Minibinder design review: a Pseudooceanicola ChsH2 protein

The target is the ChsH2 rubredoxin-like zinc ribbon domain-containing protein from Pseudooceanicola.

Target sequence: MQLEKPDLYRLAEDGRTLVLRAARCGACDALTFPISPYGCTACGAPADRVREEAMAGAAQLLTFITIHQKLVPTITAPCVVGEARLANGAIQEIMLEGGEERFADDMEIVAVPVELARKDGPVIGCRFVPATEVS

Starting binder: GFFDPEEEAILRELLRHQRENPNAGYEVVMLFENKETGEYVLSEEPEYAETEEEAREIYRENRRDYEENPEDYEDEDYTIVSIVPLR

Here is the predicted structure of the unmutated complex.
């Protein structure tokens, strides 16, 4: 079964969560997400100074909304989307799993694999759930 | 990111609005695109509701009005992108 976005994440060794594929800069030591093929997005160092480093999928949910109507082709409504602080401190728009009643501002959340139906068979998507639901 | 850049820009504006306008209720907002710059902006006067059901009804009414009168949702500078019920 393929990952929906293999450039962004992969299964963690626990087989139950995801890790994010981040870029560690050898010039400025920044950890950035996602990986740019053109080099470090923090300082501009060339790509040969940047290496992939797994970043924990743990995050803190800052705010979230429910989208009740399809806005763009790739989002199926209804869906809950959020603004989360990732492990590297960056703020990223993310997709949450399940309904808004599961979540609260400032909640600890974690990236998990979710099976998504596709025409060519299921794929593994990345969604965030309350961290207390994953031991 | 997890979304295409255009999707991310839309979501960022909606999430910024939610963060800057916390309330106890639900709201229905309209999202517009500036035809010249491509920037997204929200309607200045959201409609508020006390319950999710009331917000969905407001959304349905606004959606119907848009479908019947689409010319009212575009002018020289802006065009509507979406009508968004939020919590």
């Amino acid at each position: 079964m393929q990952l929906e976005k293999p450039d962004l994440y992969r299964l963690a060794e626990d087989g139950r969560t995801l890790v994010l594929r981040a870029a560690r800069c050898g010039a400025c030591d920044a950890l950035t997400f996602p990986i740019s093929p053109y080099g470090c997005t923090a300082c501009g160092a060339p790509a040969d100074r940047v290496r992939e480093e797994a970043m924990a999928g743990a995050a803190q949910l800052l705010t979230f909304i429910t989208i009740h109507q399809k806005l763009v082709p790739t989002i199926t409504a209804p869906c809950v989307v959020g603004e989360a602080r990732l492990a590297n401190g960056a703020i990223q728009e993310i997709m949450l799993e399940g309904g808004e009643e599961r979540f609260a501002d400032d909640m600890e959340i974690v990236a998990v694999p979710v099976e998504l139906a596709r025409k060519d068979g299921p794929v593994i998507g990345c969604r965030f759930v309350p961290a207390t639901e994953v031991s | 990111g997890f979304f295409d850049p255009e999707e991310e820009a839309i979501l960022r504006e909606l999430l910024r609005h939610q963060r800057e306008n916390p309330n106890a209720g639900y709201e229905v907002v309209m999202l517009f695109e500036n035809k010249e710059t491509g920037e997204y902006v929200l309607s200045e006067e959201p409609e508020y509701a006390e319950t999710e059901e009331e917000a969905r009804e407001i959304y349905r009414e606004n959606r119907r009005d848009y479908e019947e009168n689409p010319e009212d949702y575009e002018d020289e500078d802006y065009t509507i992108v979406s009508i968004v019920p939020l919590r």

Every structure here is computed, and every statement about binding is a prediction from a modeled interface, not a measurement.

Round 1. L14Y changes a leucine in the binder's first helix that rests against target I65. Predicted binding drops, and the starting design remains the baseline. The tyrosine reaches target I67 and L71 but leaves I65, which suggests that the larger ring fits this hydrophobic patch less well.

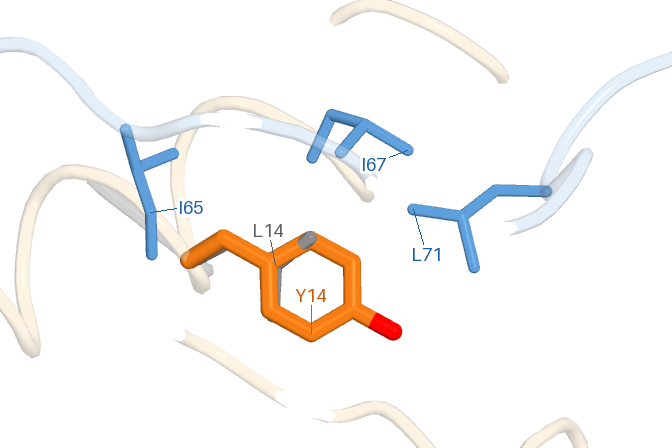
L14Y beside target I65, I67 and L71, with the old side chain in gray, the new one in orange and the target's residues in blue. Throughout, dashed lines are the polar contacts of just the one model drawn; the discussion ignores those that don't recur across predictions.

Round 2. I10L alters a first-helix residue that only grazes target L71 and V72. In the model, it appears to leave binding essentially unaffected, and it is not kept. Leucine settles against L71, but trading one aliphatic isomer for another at this edge probably changes little.

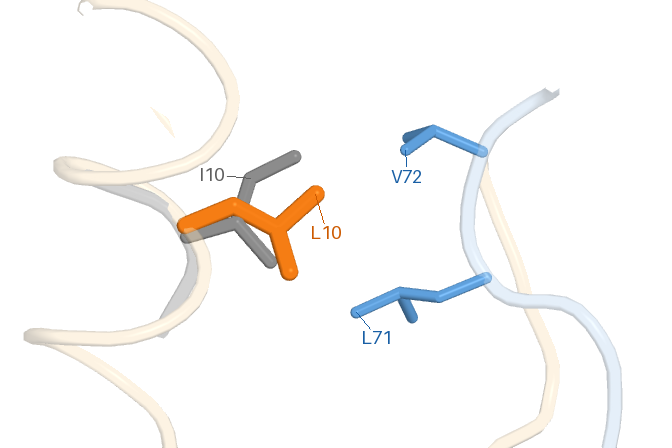
I10L with target L71 and V72.

Round 3. E27S replaces a glutamate in the binder's first strand that has no lasting contact with the target. Predicted affinity increases, and this variant becomes the baseline. Serine makes no stable contact either, although binder I10 now meets target L71 and binder L14 adds target I67. Any effect seems indirect, and the contacts do not reveal its cause.

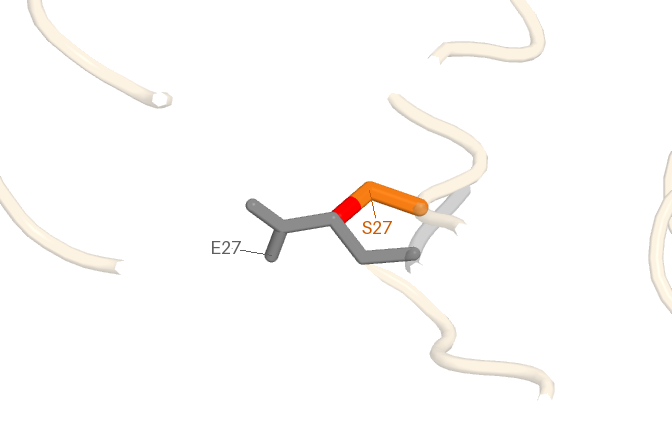
E27S, with no target residue near enough to be drawn.

Round 4. V84I adds a methyl group to a residue in the binder's fourth strand that brushes target I67 and L71. Modeled binding goes down, so the baseline stands. Isoleucine lies against L71, while binder I10 loses its contact there. The two side chains may compete for the same surface.

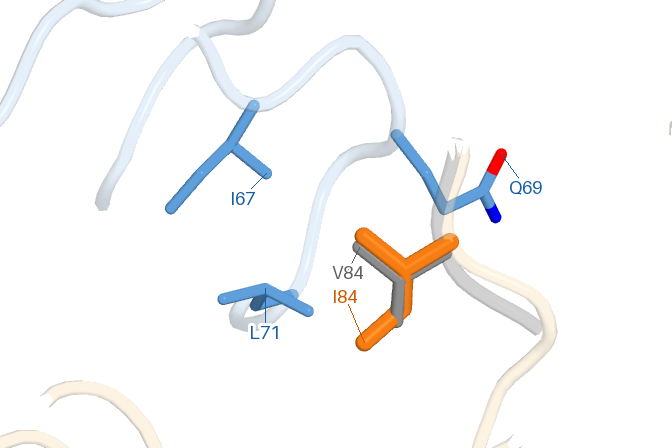
V84I with target I67, Q69 and L71.

Round 5. L15F changes a first-helix leucine nestled among target T63, F64, I65, G82 and E83. It would seem to leave predicted affinity lower, and L15 stays. Phenylalanine keeps all five neighbors and adds target V81 and E93, while binder F2 loses target L8. The ring may be too bulky for this site, shifting the helix despite its added contacts.

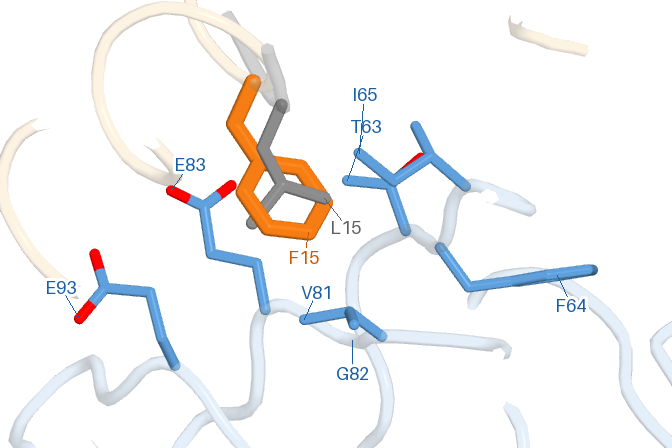
L15F with target T63, F64, I65, V81, G82, E83 and E93.

Round 6. L15Y puts tyrosine in place of the same leucine, on the target strands around I65 and G82. Predicted binding falls sharply, and the mutation is discarded. Tyrosine hydrogen-bonds to target E93 and the G82 backbone but loses F64, and binder Q18 comes away from target T63. Both aromatic substitutions point to a size limit, and the new bonds may not repay the cost of burying a hydroxyl.

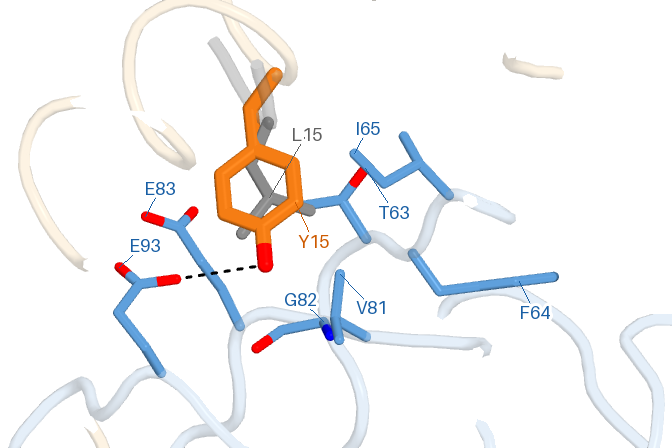
L15Y with target T63, F64, I65, V81, G82, E83 and E93.

Round 7. L14Y and Q18I are combined in the first helix, where L14 touches target I65 and I67 and Q18 touches target T63 and I65. The pair appears to impair modeled binding severely and is not carried forward. I18 keeps both neighbors, but Y14 touches only target L71, and the salt bridge from binder R87 to target E100 disappears. L14Y was already unfavorable in round 1, so it probably contributes; the share due to Q18I is unknown.

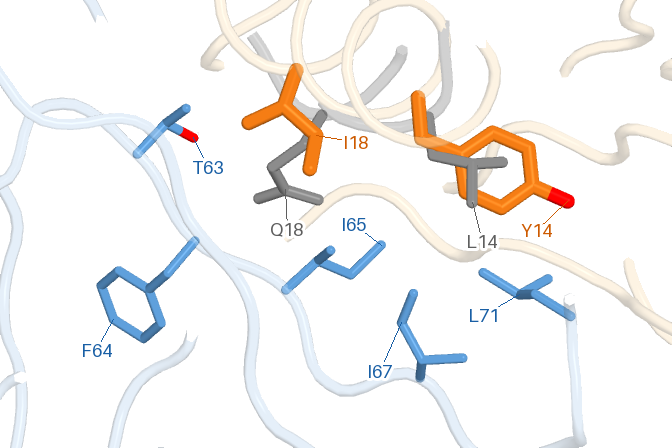
Q18I and L14Y with target T63, F64, I65, I67 and L71.

Round 8. Q18R and V84I change the glutamine lying on target T63 and I65 and the valine near target I67 and L71. Predicted affinity increases, and both mutations enter the baseline. R18 retains T63 and I65, I84 rests on L71, and binder F3 picks up target V81. Since V84I alone was unfavorable, the gain probably comes from Q18R or from the combination. Arginine's long stem can cover I65 while leaving its charged tip in solvent.

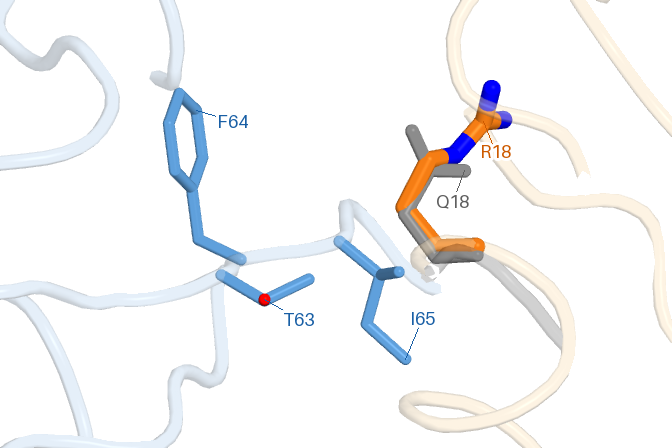
Q18R with target T63, F64 and I65.

Round 9. P85L replaces a fourth-strand proline that touches target H68 and Q69 and shares a backbone hydrogen bond with H68. Computed binding goes up, making this the baseline. L85 keeps the H68 bond and gains a backbone hydrogen bond to Q69, while binder R56 also bonds to H68. Proline lacks an amide hydrogen and restricts the backbone, so removing it may let the strand sit better against this target loop.

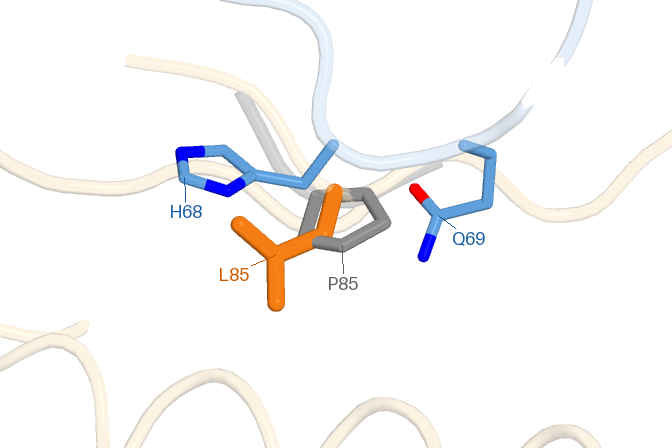
P85L with target H68 and Q69.

Round 10. R18M and R56M remove two binder arginines, one lying on target T63 and I65, the other in the second helix and hydrogen-bonded to target H68. Together they seem to leave predicted affinity much lower, and neither is kept. M18 holds only I65, and M56 loses the H68 bond and merely skims target Q69. Either loss could matter, as could the removal of two positive charges.

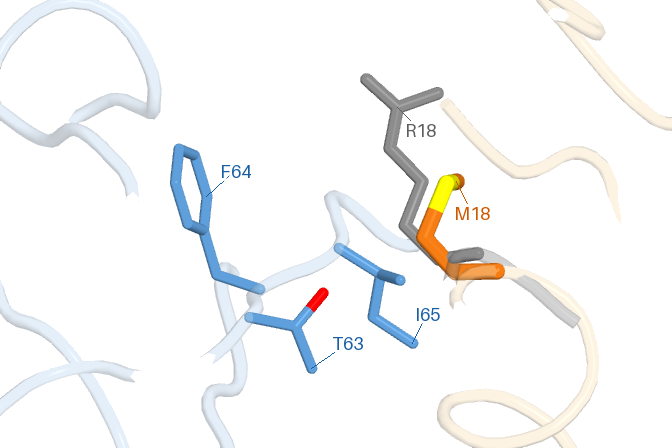
R18M with target T63, F64 and I65.

Round 11. L11W enlarges a first-helix residue in marginal contact with target I67, V81 and E93. Predicted binding stays about level, and the baseline is unchanged. Tryptophan spreads over target I67, L71, V72 and V81, but binder F2 loses target L8, and binder F3 moves from target V72 to I75. There seems to be room for the ring, with its gains perhaps offset nearby.

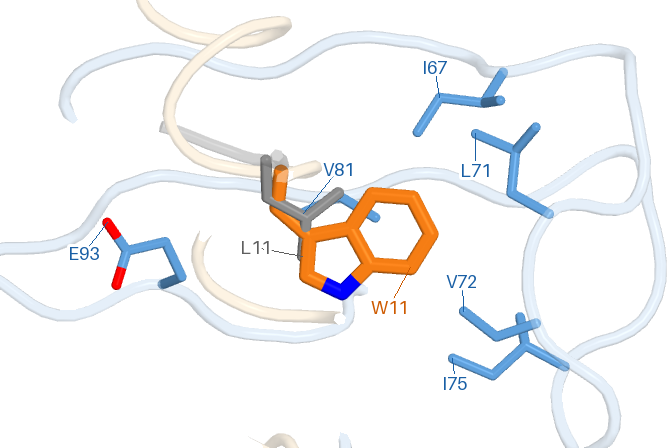
L11W with target I67, L71, V72, I75, V81 and E93.

Round 12. L14F and R18W put aromatic rings at two binder positions that share target I65, with L14 also touching I67 and R18 also touching T63. The pair appears to weaken modeled binding greatly and is dropped. F14 keeps its neighbors and adds target L71, but W18 loses T63 and binder L15 loses target E83. Two rings a helical turn apart may crowd this surface, though neither can be singled out.

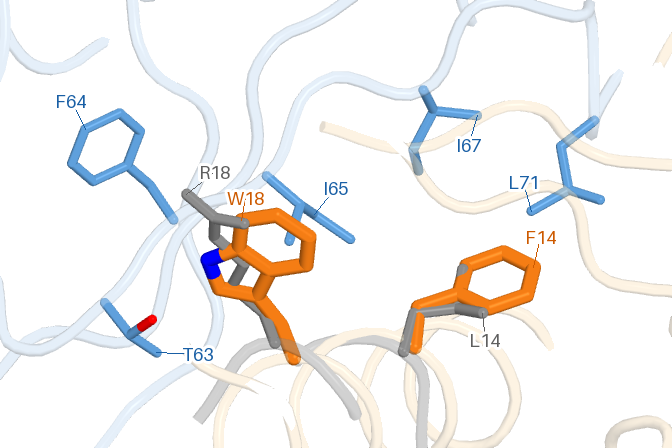
L14F and R18W with target T63, F64, I65, I67 and L71.

Round 13. L85A trims the binder leucine that leans on target H68 and bonds through its backbone to H68 and Q69. Predicted affinity roughly matches the baseline, which keeps L85. Alanine preserves both backbone bonds but gives up the side-chain contact, and binder R56 no longer bonds to H68. This suggests that round 9 owed its gain to removing proline, and that the R56 bond is dispensable.

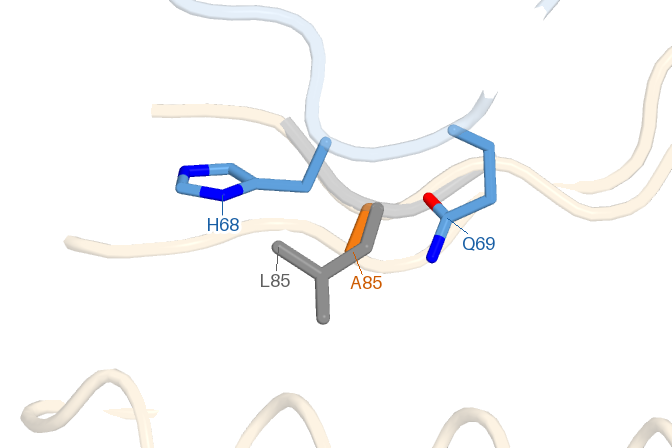
L85A with target H68 and Q69.

Round 14. R87Q changes the binder's last residue, which forms a salt bridge with target E100 and a backbone hydrogen bond with target T66. Computed binding more or less stays put, and R87 is retained. Glutamine keeps the T66 bond and hydrogen-bonds to target H68 and E100. Neutral polar contacts can apparently stand in for the charge pair.

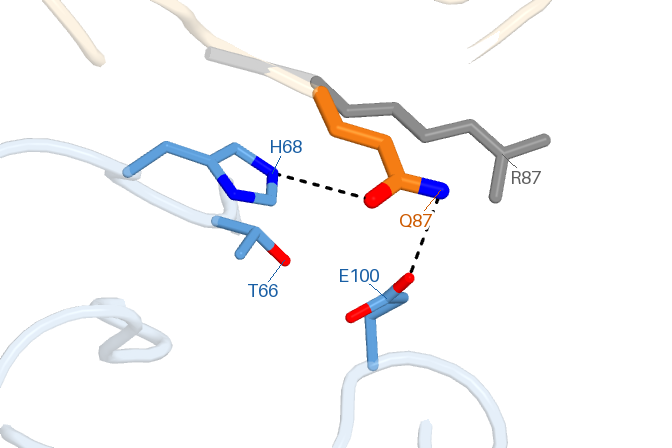
R87Q with target T66, H68 and E100.

Round 15. R18P and R19Y replace adjacent first-helix arginines, the first lying on target T63 and I65, the second salt-bridged to target E83. They would seem to leave predicted affinity far lower, and the baseline holds. Neither new residue keeps a lasting target contact, and binder L14 loses target I67. Proline may distort the helix, and tyrosine cannot replace the salt bridge, but the two effects are not separated.

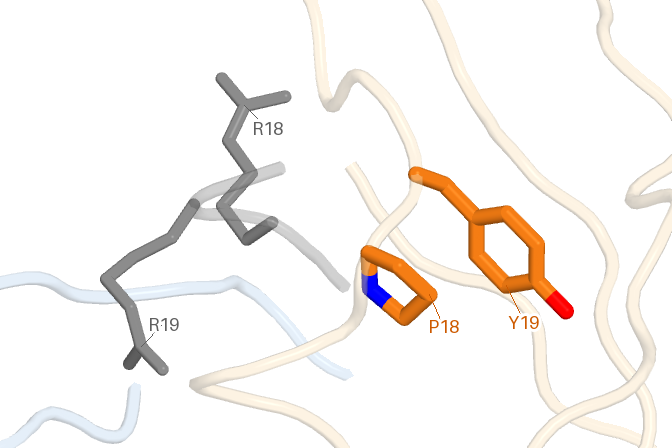
R18P and R19Y, with the old binder laid onto the new pose and no target residue near enough to be drawn.

Round 16. L11V shortens the binder leucine that sits loosely by target I67, V81 and E93. Predicted binding holds roughly steady, and the mutation is not adopted. Valine touches V81 and E93, and binder D4 gains a salt bridge with target K5, while binder F2 and F3 lose target L8 and V72, respectively. Taken with L11W, this suggests that position 11 tolerates hydrophobic side chains of very different sizes.

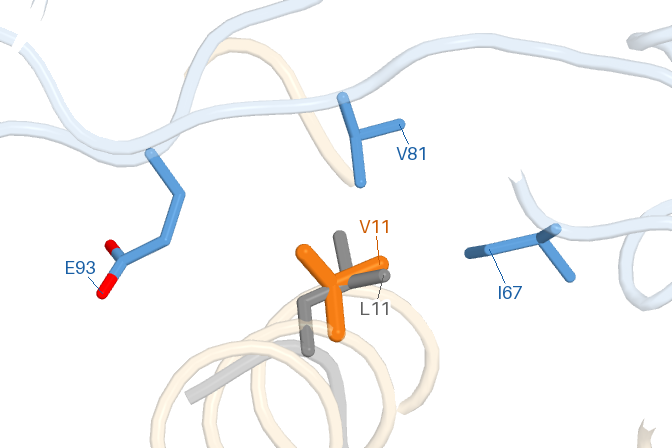
L11V with target I67, V81 and E93.

Round 17. E8R reverses the charge of a first-helix glutamate that hydrogen-bonds to target Q92 and lies close to the similarly charged target E93. It appears to make little difference to modeled binding, so E8 stays. Arginine forms a salt bridge with E93 but gives up the Q92 bond, and the two changes may cancel.

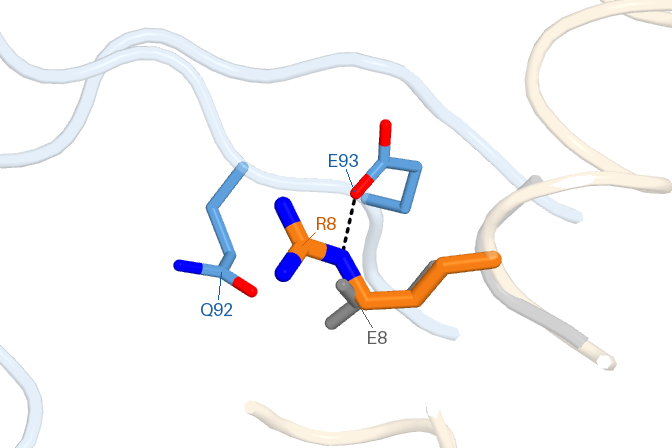
E8R with target Q92 and E93.

The best design is the round 9 baseline, carrying E27S, Q18R, V84I and P85L. It is predicted to bind far better than the starting design, and its interface is modeled with confidence.

Final binder: GFFDPEEEAILRELLRHRRENPNAGYSVVMLFENKETGEYVLSEEPEYAETEEEAREIYRENRRDYEENPEDYEDEDYTIVSIILLR

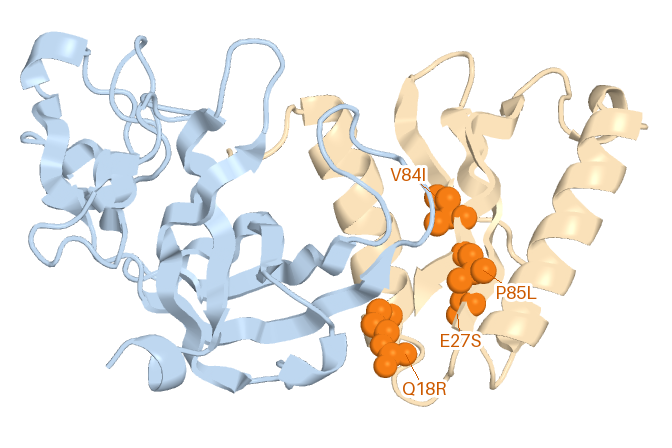
The final complex, with the target in pale blue, the binder in pale orange and the side chains that differ from the start as orange spheres.

The predictions favor a binder that lays a helix across the target's strands around I65. Leucine is the best residue tried at binder positions 14 and 15, and every variant with an aromatic ring at either fares worse. Arginine is favored at 18, over target T63 and I65, although it was only introduced together with V84I. Hydrophobic replacements or proline there all do poorly, each alongside another mutation.

In the model, binder F2 sits among target L8, F33, I94, C126 and F128, and binder F3 covers target V72, I94 and M95. Binder R12 and R19 pair with target E93 and E83. These large hydrophobic and positive side chains look worth preserving, though none is tested alone.

Along the binder's last strand, the predictions favor backbone hydrogen bonds to target T66, H68 and Q69. Position 85 accepts leucine or alanine but should avoid proline, and 87 takes arginine or glutamine toward target E100. Serine is preferred to glutamate at 27, away from the interface. Positions 8, 10 and 11 tolerate the substitutions tried, and adding contacts there brings no clear predicted gain.